# Nanobody design against a cupin from Actinomycetes

Target, a cupin from Actinomycetes: MPIHSKSFEEPDERRSPEKTTVDVVKLPGASVARITFQPGWRWSECIRPVVGGESCQVRHVGTLISGEMEVVHDDGAKAHVTRGIAYVIEPGHDAWVVGDEPVVGLEFESQAAETYAKG

Starting nanobody, numbered sequentially like the target: QVQLQESGGGLVQAGGSLKLSCTASGLTSDIYRMGWFRQIARKKREFVASIYLDDGKINYLDSVKGRFIISRDDAKNTLYLQMNSLKPEDTAVYYCAAASRSGFLGRFLFFDYWGQGTQVTVSS

Backbone model:
């Protein structure tokens, strides 16, 4: 069957740290996550207690579909991310939700045949 | 498949010490981080300590810094937690955990593999 789909309302995996929901759907050769942060969310307050470290060491590649976030890197670089913005956030950062609207974002992982062939 | 088994728990007086061990089997090259979590009765599991397998970077829960020491022996595929100056609030089930760089949950630093846990009880 060449077309596969699954709703984020029936995720294969879910994690809910403080003020956070990560819903993962798994598809053939790919995974997609919907990430929801509630107002008042901050990585150093909500996530650090369950992953450790002084700052987030995850490289994020994604996009926001609603809400606004501020991101600050360990070296002082700052960015404001809003709806429709695609981003790459390098390891070594903190981040927080701005305003009263929840942040919803999407992140993707895929194993394309071209990736396998090129290494 | 990755399998983790904890040992070394027990009953100890406040101020005492215990050393926990976690024997790992089936570790793959995409396992990049191992650590210890604990679950105090009726509370969510909480992070205690971790070590990155590539550069050896170590992180601790603030309340255990200076008292707990994480280490590992690569030849034995064993992770340790030396727990010193134990307090009654350290009473918990302690879990060994491992994180894979592959798979979606590894991108968020969540741990994918868990042991069955070992009870540590600190009496006053």
């Amino acid at each position: 069957m060449p077309i596969h789909s699954k709703s984020f309302e029936e995720p294969d995996e879910r994690r809910s740290p403080e003020k956070t929901t990560v819903d993962v759907v798994k598809l053939p050769g790919a995974s997609v996550a919907r990430i929801t942060f509630q107002p008042g969310w901050r990585w150093s307050e909500c996530i650090r207690p369950v992953v450790g470290g002084e700052s987030c060491q995850v490289r994020h590649v994604g996009t926001l579909i609603s809400g606004e976030m501020e991101v600050v890197h360990d070296d002082g670089a700052k960015a404001h991310v809003t709806r429709g913005i695609a981003y790459v956030i390098e390891p070594g950062h903190d981040a927080w939700v701005v305003g009263d609207e929840p942040v919803v974002g999407l992140e993707f992982e895929s194993q394309a045949a071209e990736t396998y062939a090129k290494g | 498949q990755v399998q983790l088994q904890e040992s070394g728990g027990g009953l100890v007086q406040a101020g005492g010490s215990l050393k926990l061990s976690c024997t790992a089997s089936g570790l793959t090259s995409d396992i990049y981080r191992m650590g210890w979590f604990r679950q105090i009765a009726r509370k969510k599991r909480e992070f205690v300590a971790s070590i990155y397998l590539d550069d050896g970077k170590i992180n601790y829960l603030d309340s255990v810094k200076g008292r707990f020491i994480i280490s590992r022996d690569d030849a034995k595929n064993t992770l340790y937690l030396q727990m010193n100056s134990l307090k009654p609030e350290d009473t918990a089930v302690y879990y060994c955990a491992a994180a894979s760089r592959s798979g979606f949950l590894g991108r968020f630093l969540f741990f994918d593999y868990w042991g069955q846990g070992t009870q540590v009880t600190v009496s006053s």

All structures and binding outcomes here were predicted by computation, and none came from an assay.

## CDR3 and position 58 of CDR2

When R to L at position 107, F to L at 110 and F to V at 111 were introduced into the starting nanobody, predicted binding declined. Neither sequence had a reliable placement on the target, so contacts could not explain the loss.

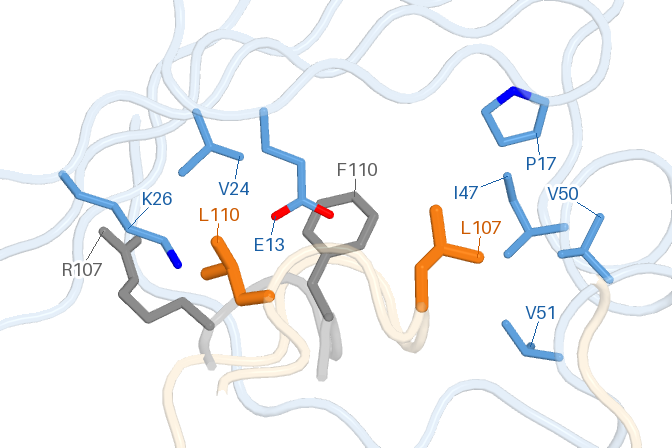
R to L at 107 and F to L at 110 near target E13, V24, I47 and V50, with the old binder laid onto the new pose (old side chains gray, new orange, target blue). In every panel, a dashed line is a polar contact in that particular model; only those that persist from model to model count as bonds in the text.

Changing I to T at position 58, G to H at 103 and L to G at 109 raised predicted affinity greatly, and this variant became the parent sequence. The binder now had a defined pose, yet H103 only grazed target E13 and K26, G109 brushed target V50 and V51, and T58 made no lasting contact. The benefit may have come from loop shape, since glycine allows turns that leucine resists.

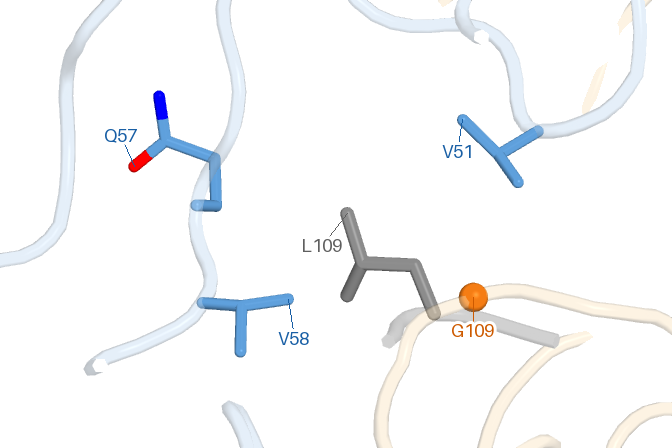
L to G at 109, with target V51, Q57 and V58.

## CDR1 and the middle of CDR3

The outcome of R to Y at position 33, L to K at 105 and R to K at 107 was a large loss of predicted binding. In the parent sequence, R33 hydrogen-bonded to the backbone of target V51, L105 lay against target E13, R14, R15, V22 and V24, and R107 formed a salt bridge with target E109. The variant had no dependable pose, perhaps because a charge now occupied leucine's partly hydrophobic site.

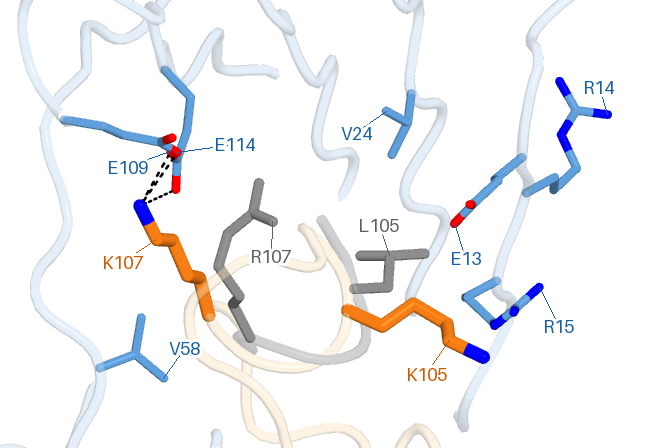
L to K at 105 and R to K at 107, with target E13, R15, V24 and E109.

With R to K at position 33 and S to T at 102, predicted binding held steady, and the parent sequence was retained. Lysine, another long hydrogen-bond donor, preserved the bond to the target's V51 backbone. Threonine, like serine, scarcely reached target K26.

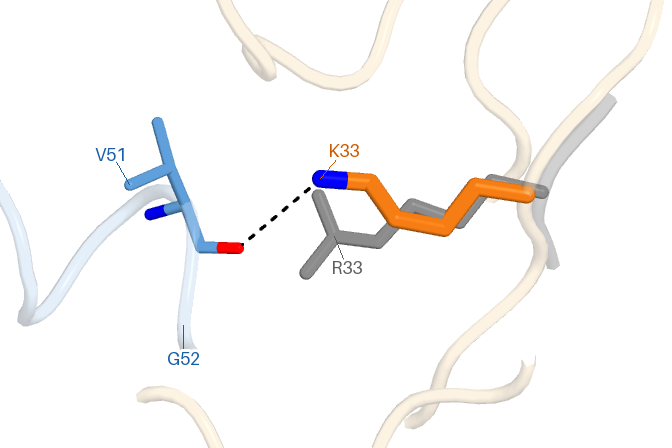
R to K at 33, with target V51 and G52.

Changing A to P at position 99 and S to D at 100 raised predicted affinity, and both changes were carried forward. Neither position made a persistent target contact before or after, but binder F110 gained packing against target I47. Proline restricts the backbone, so an indirect effect on CDR3 was plausible.

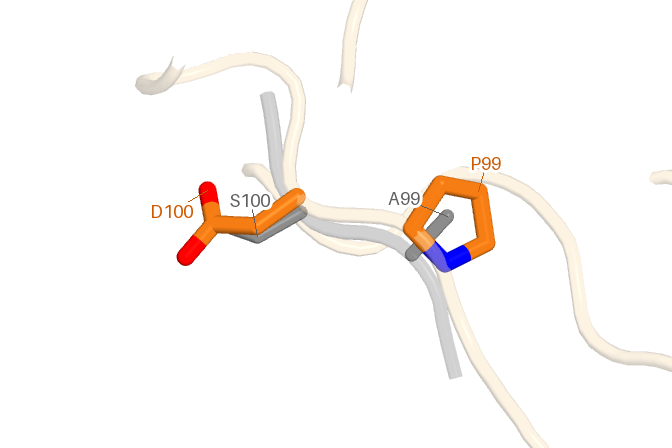
A to P at 99 and S to D at 100, with no target residue close enough to draw.

The outcome of L to Y at position 105 and R to L at 107 was a steep fall in predicted binding. The model no longer placed the binder with confidence. Tyrosine was bulkier than the leucine that had nestled against target V22 and V24, and L107 could not replace arginine's salt bridge to target E109.

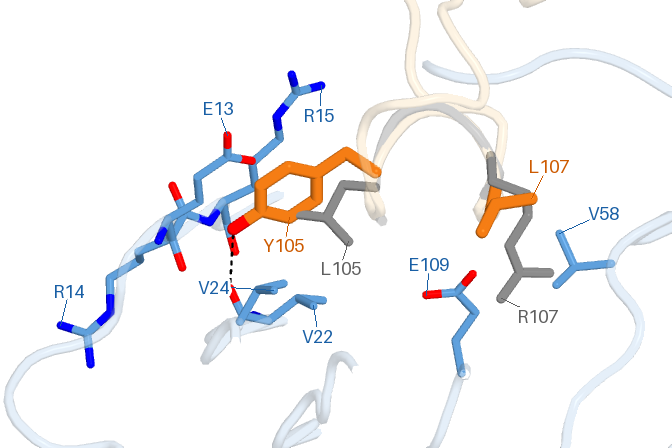
L to Y at 105 and R to L at 107, with target R15, V22, V24 and E109.

## The flanks of CDR3

When H to Q at position 103 and F to V at 111 entered the parent sequence, predicted binding declined sharply. Q103 exchanged packing on target E13 for a hydrogen bond to target K26. F111 had rested on target V51 and made a backbone hydrogen bond to target R15, whereas valine only skimmed R15. Binder F104 and L105 also lost their backbone bonds to E13, suggesting that the loop had loosened.

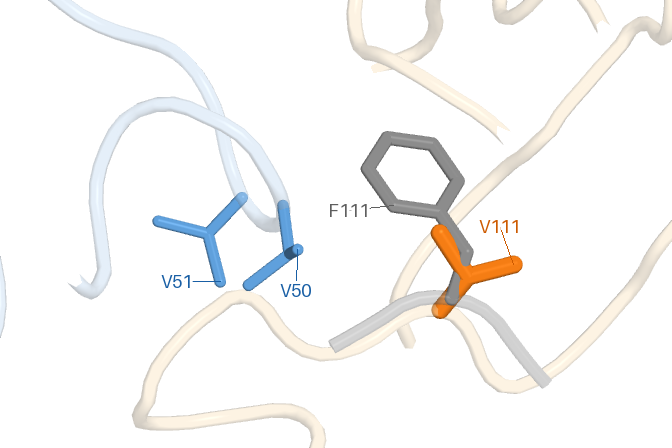
F to V at 111, with target V50 and V51.

Changing D to S at position 30 and F to R at 108 increased predicted affinity, giving a new parent sequence. F108 had packed against target V58 and H60. Arginine kept the V58 contact and added a salt bridge to target E109, while binder R107 gained one to target E114. Position 30 stayed out of steady contact, so charge pairing was the likelier explanation, though the changes were not separated.

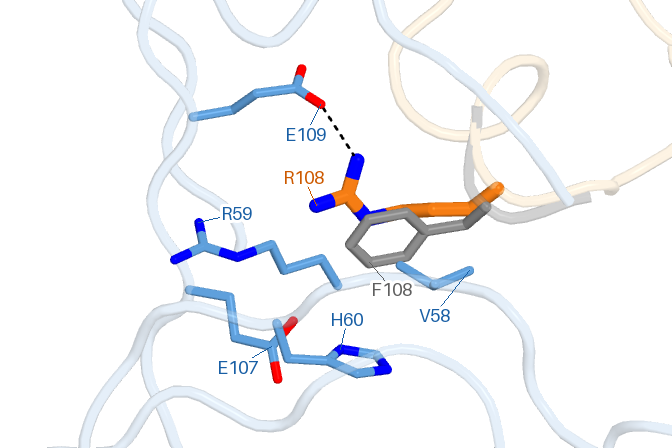
F to R at 108, with target V58, H60, E107 and E109.

The outcome of R to S at position 108 and F to L at 111 was much weaker predicted binding. No reliable pose remained. Serine lacked the reach and charge that had served target V58 and E109, and leucine offered target V51 less surface than phenylalanine.

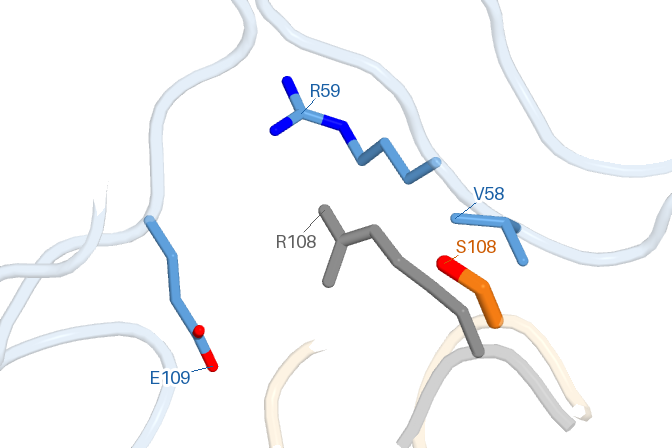
R to S at 108, with target V58, R59 and E109.

## The target's strands and the loop around V51

When L to Y at position 105 was introduced alone, predicted binding declined. Tyrosine retained most of leucine's packing and hydrogen-bonded to the backbone of target E13, R15 and V22. However, binder H103 lost its packing on E13, and F104 lost both its backbone bond to E13 and its contact with target S31. The larger ring apparently made its bonds at its neighbours' expense.

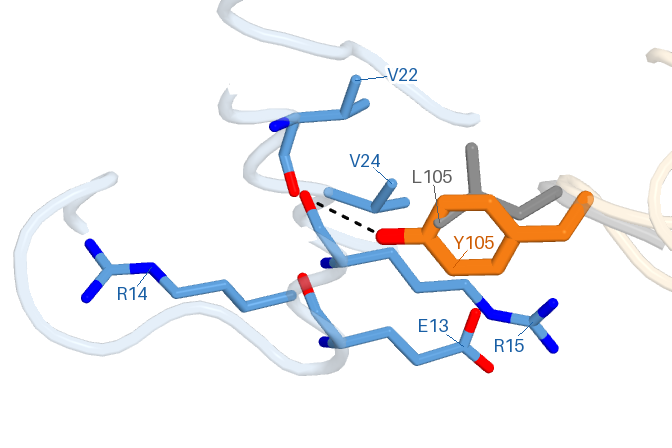
L to Y at 105, with target E13, R14, R15, V22 and V24.

Changing R to S at position 33, N to W at 59 and D to S at 112 lowered predicted affinity greatly. The binder adopted a different pose, in which W59 covered target E54 as well as G53, asparagine's former partner. The serines replaced neither R33's hydrogen bond to target V51 nor D112's salt bridge to target R15, losses that probably outweighed the extra packing.

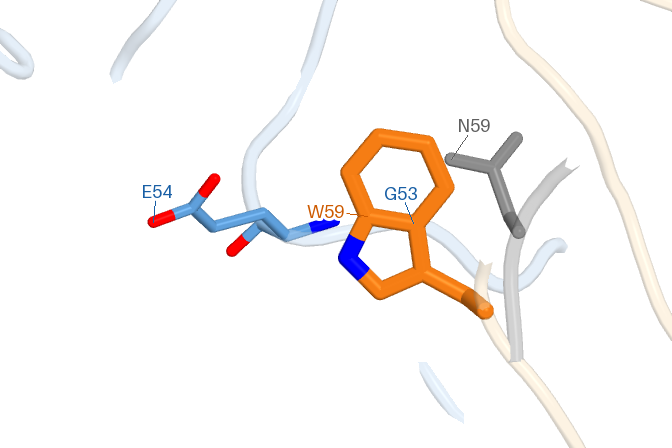
N to W at 59, with target G53 and E54.

The outcome of L to E at position 105 and D to G at 112 was a large drop in predicted binding. The pose became uncertain. Glutamate brought a negative charge to leucine's site beside target V22, V24 and acidic E13, while glycine removed the charge that had paired with target R15.

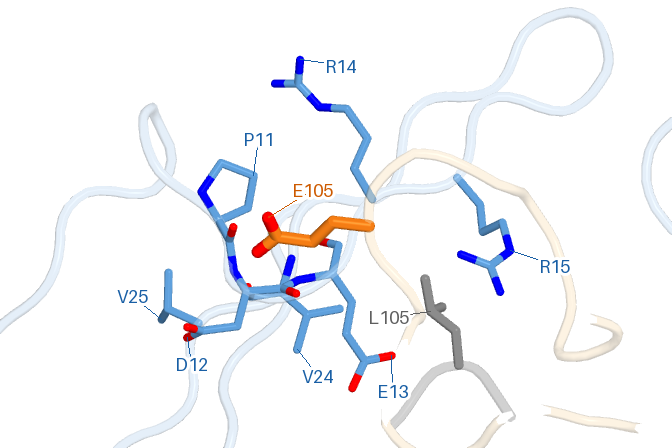
L to E at 105 near target E13, R14, R15 and V24, with the variant laid onto the earlier design's pose.

## Aromatic side chains at the interface

With Y to F at position 52 and F to S at 111, predicted binding declined heavily. The variant found no convincing placement. Y52 had only brushed target G119, so losing F111's hydrophobic contact with target V51 seemed the likelier cause.

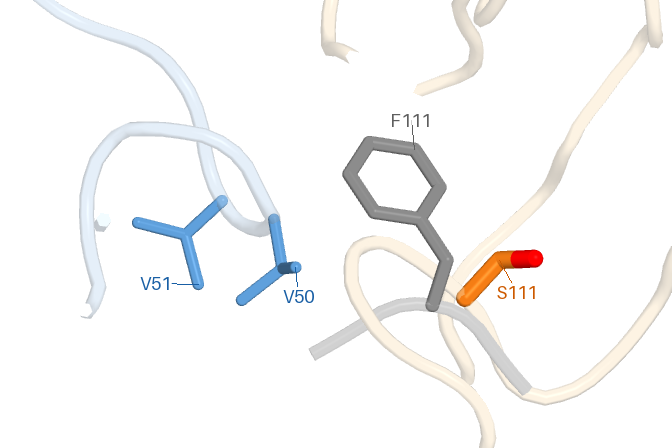
F to S at 111 near target V50 and V51, with the variant laid onto the earlier design's pose.

Changing G to P at position 109 and F to M at 110 left predicted affinity far lower. Again, no pose could be trusted. F110 had packed against target R15, P17, I47, V50 and V51, a patch that flexible methionine might fill less well. Proline may also have prevented a turn that glycine allowed beside V50 and V51.

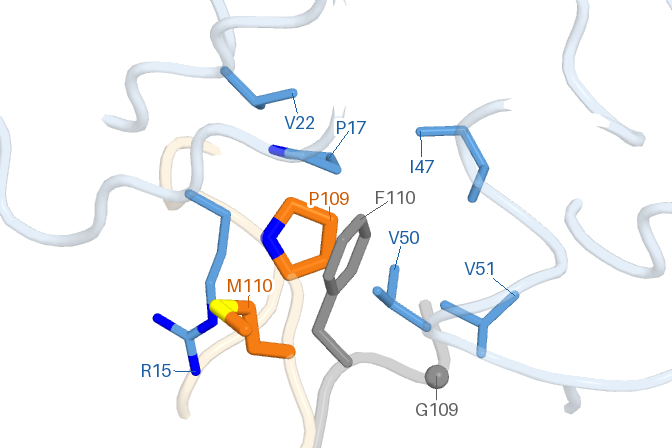
G to P at 109 and F to M at 110 near target R15, P17, I47, V50 and V51, with the variant laid onto the earlier design's pose.

The outcome of F to Y at position 104 was a gain in predicted binding, and the change was kept. Tyrosine preserved the backbone bond to target E13 and the packing on target V24, S31, A33 and E109, while binder R107 lost contact with target E114. These contacts did not explain the gain.

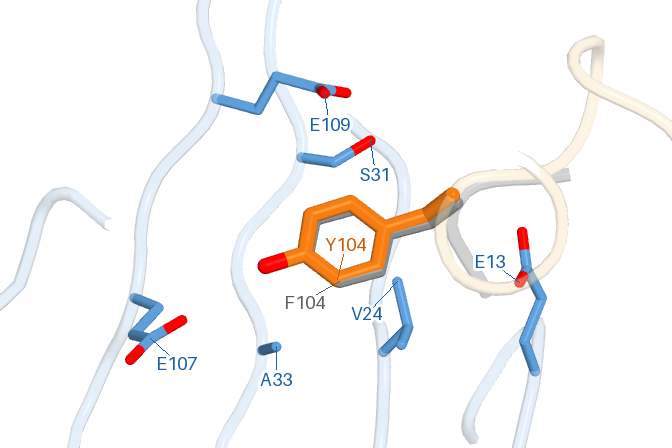
F to Y at 104, with target E13, V24, S31, A33, E107 and E109.

## The whole interface

The best design carried S30, T58, P99, D100, H103, Y104, R108 and G109. It had a confidently modelled interface and was predicted to bind far better than the starting nanobody.

Final sequence: QVQLQESGGGLVQAGGSLKLSCTASGLTSSIYRMGWFRQIARKKREFVASIYLDDGKTNYLDSVKGRFIISRDDAKNTLYLQMNSLKPEDTAVYYCAAPDRSHYLGRRGFFDYWGQGTQVTVSS

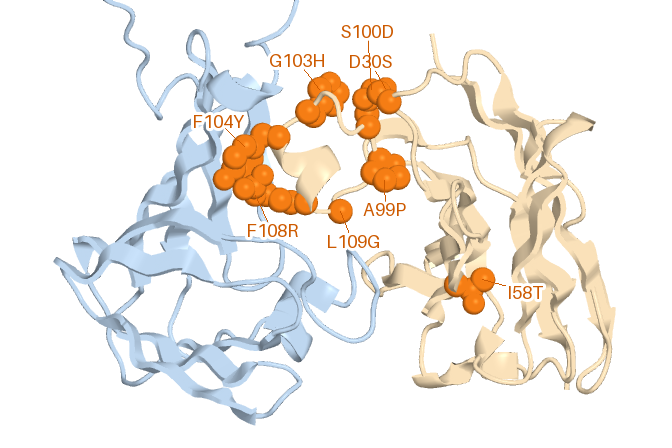
The final complex, with the target pale blue, the binder pale orange and side chains that differ from the start as orange spheres.

The predictions favored an interface carried by CDR3. Against the target's strands, they preferred tyrosine to phenylalanine at binder position 104 and leucine to tyrosine at 105, with both backbones bonded to target E13. Phenylalanines at 110 and 111 covered the hydrophobic patch around target V51, supported by framework F37 and F47. P99, H103 and G109 arrived in improved variants and may have shaped the loop.

Complementary charges surrounded this core. Binder R107 and R108 paired with target E109, D112 with target R15, and framework D62 and K65 with target R48 and E54, respectively. Either arginine or lysine at binder position 33 reached the target's V51 backbone.

The predictions argued against bulk or charge at binder position 105, non-aromatic residues at 110 and 111, proline at 109, and loss of charge at 107, 108 or 112. Only tyrosine at 105 was tested alone among these, so the other warnings rested on combined changes.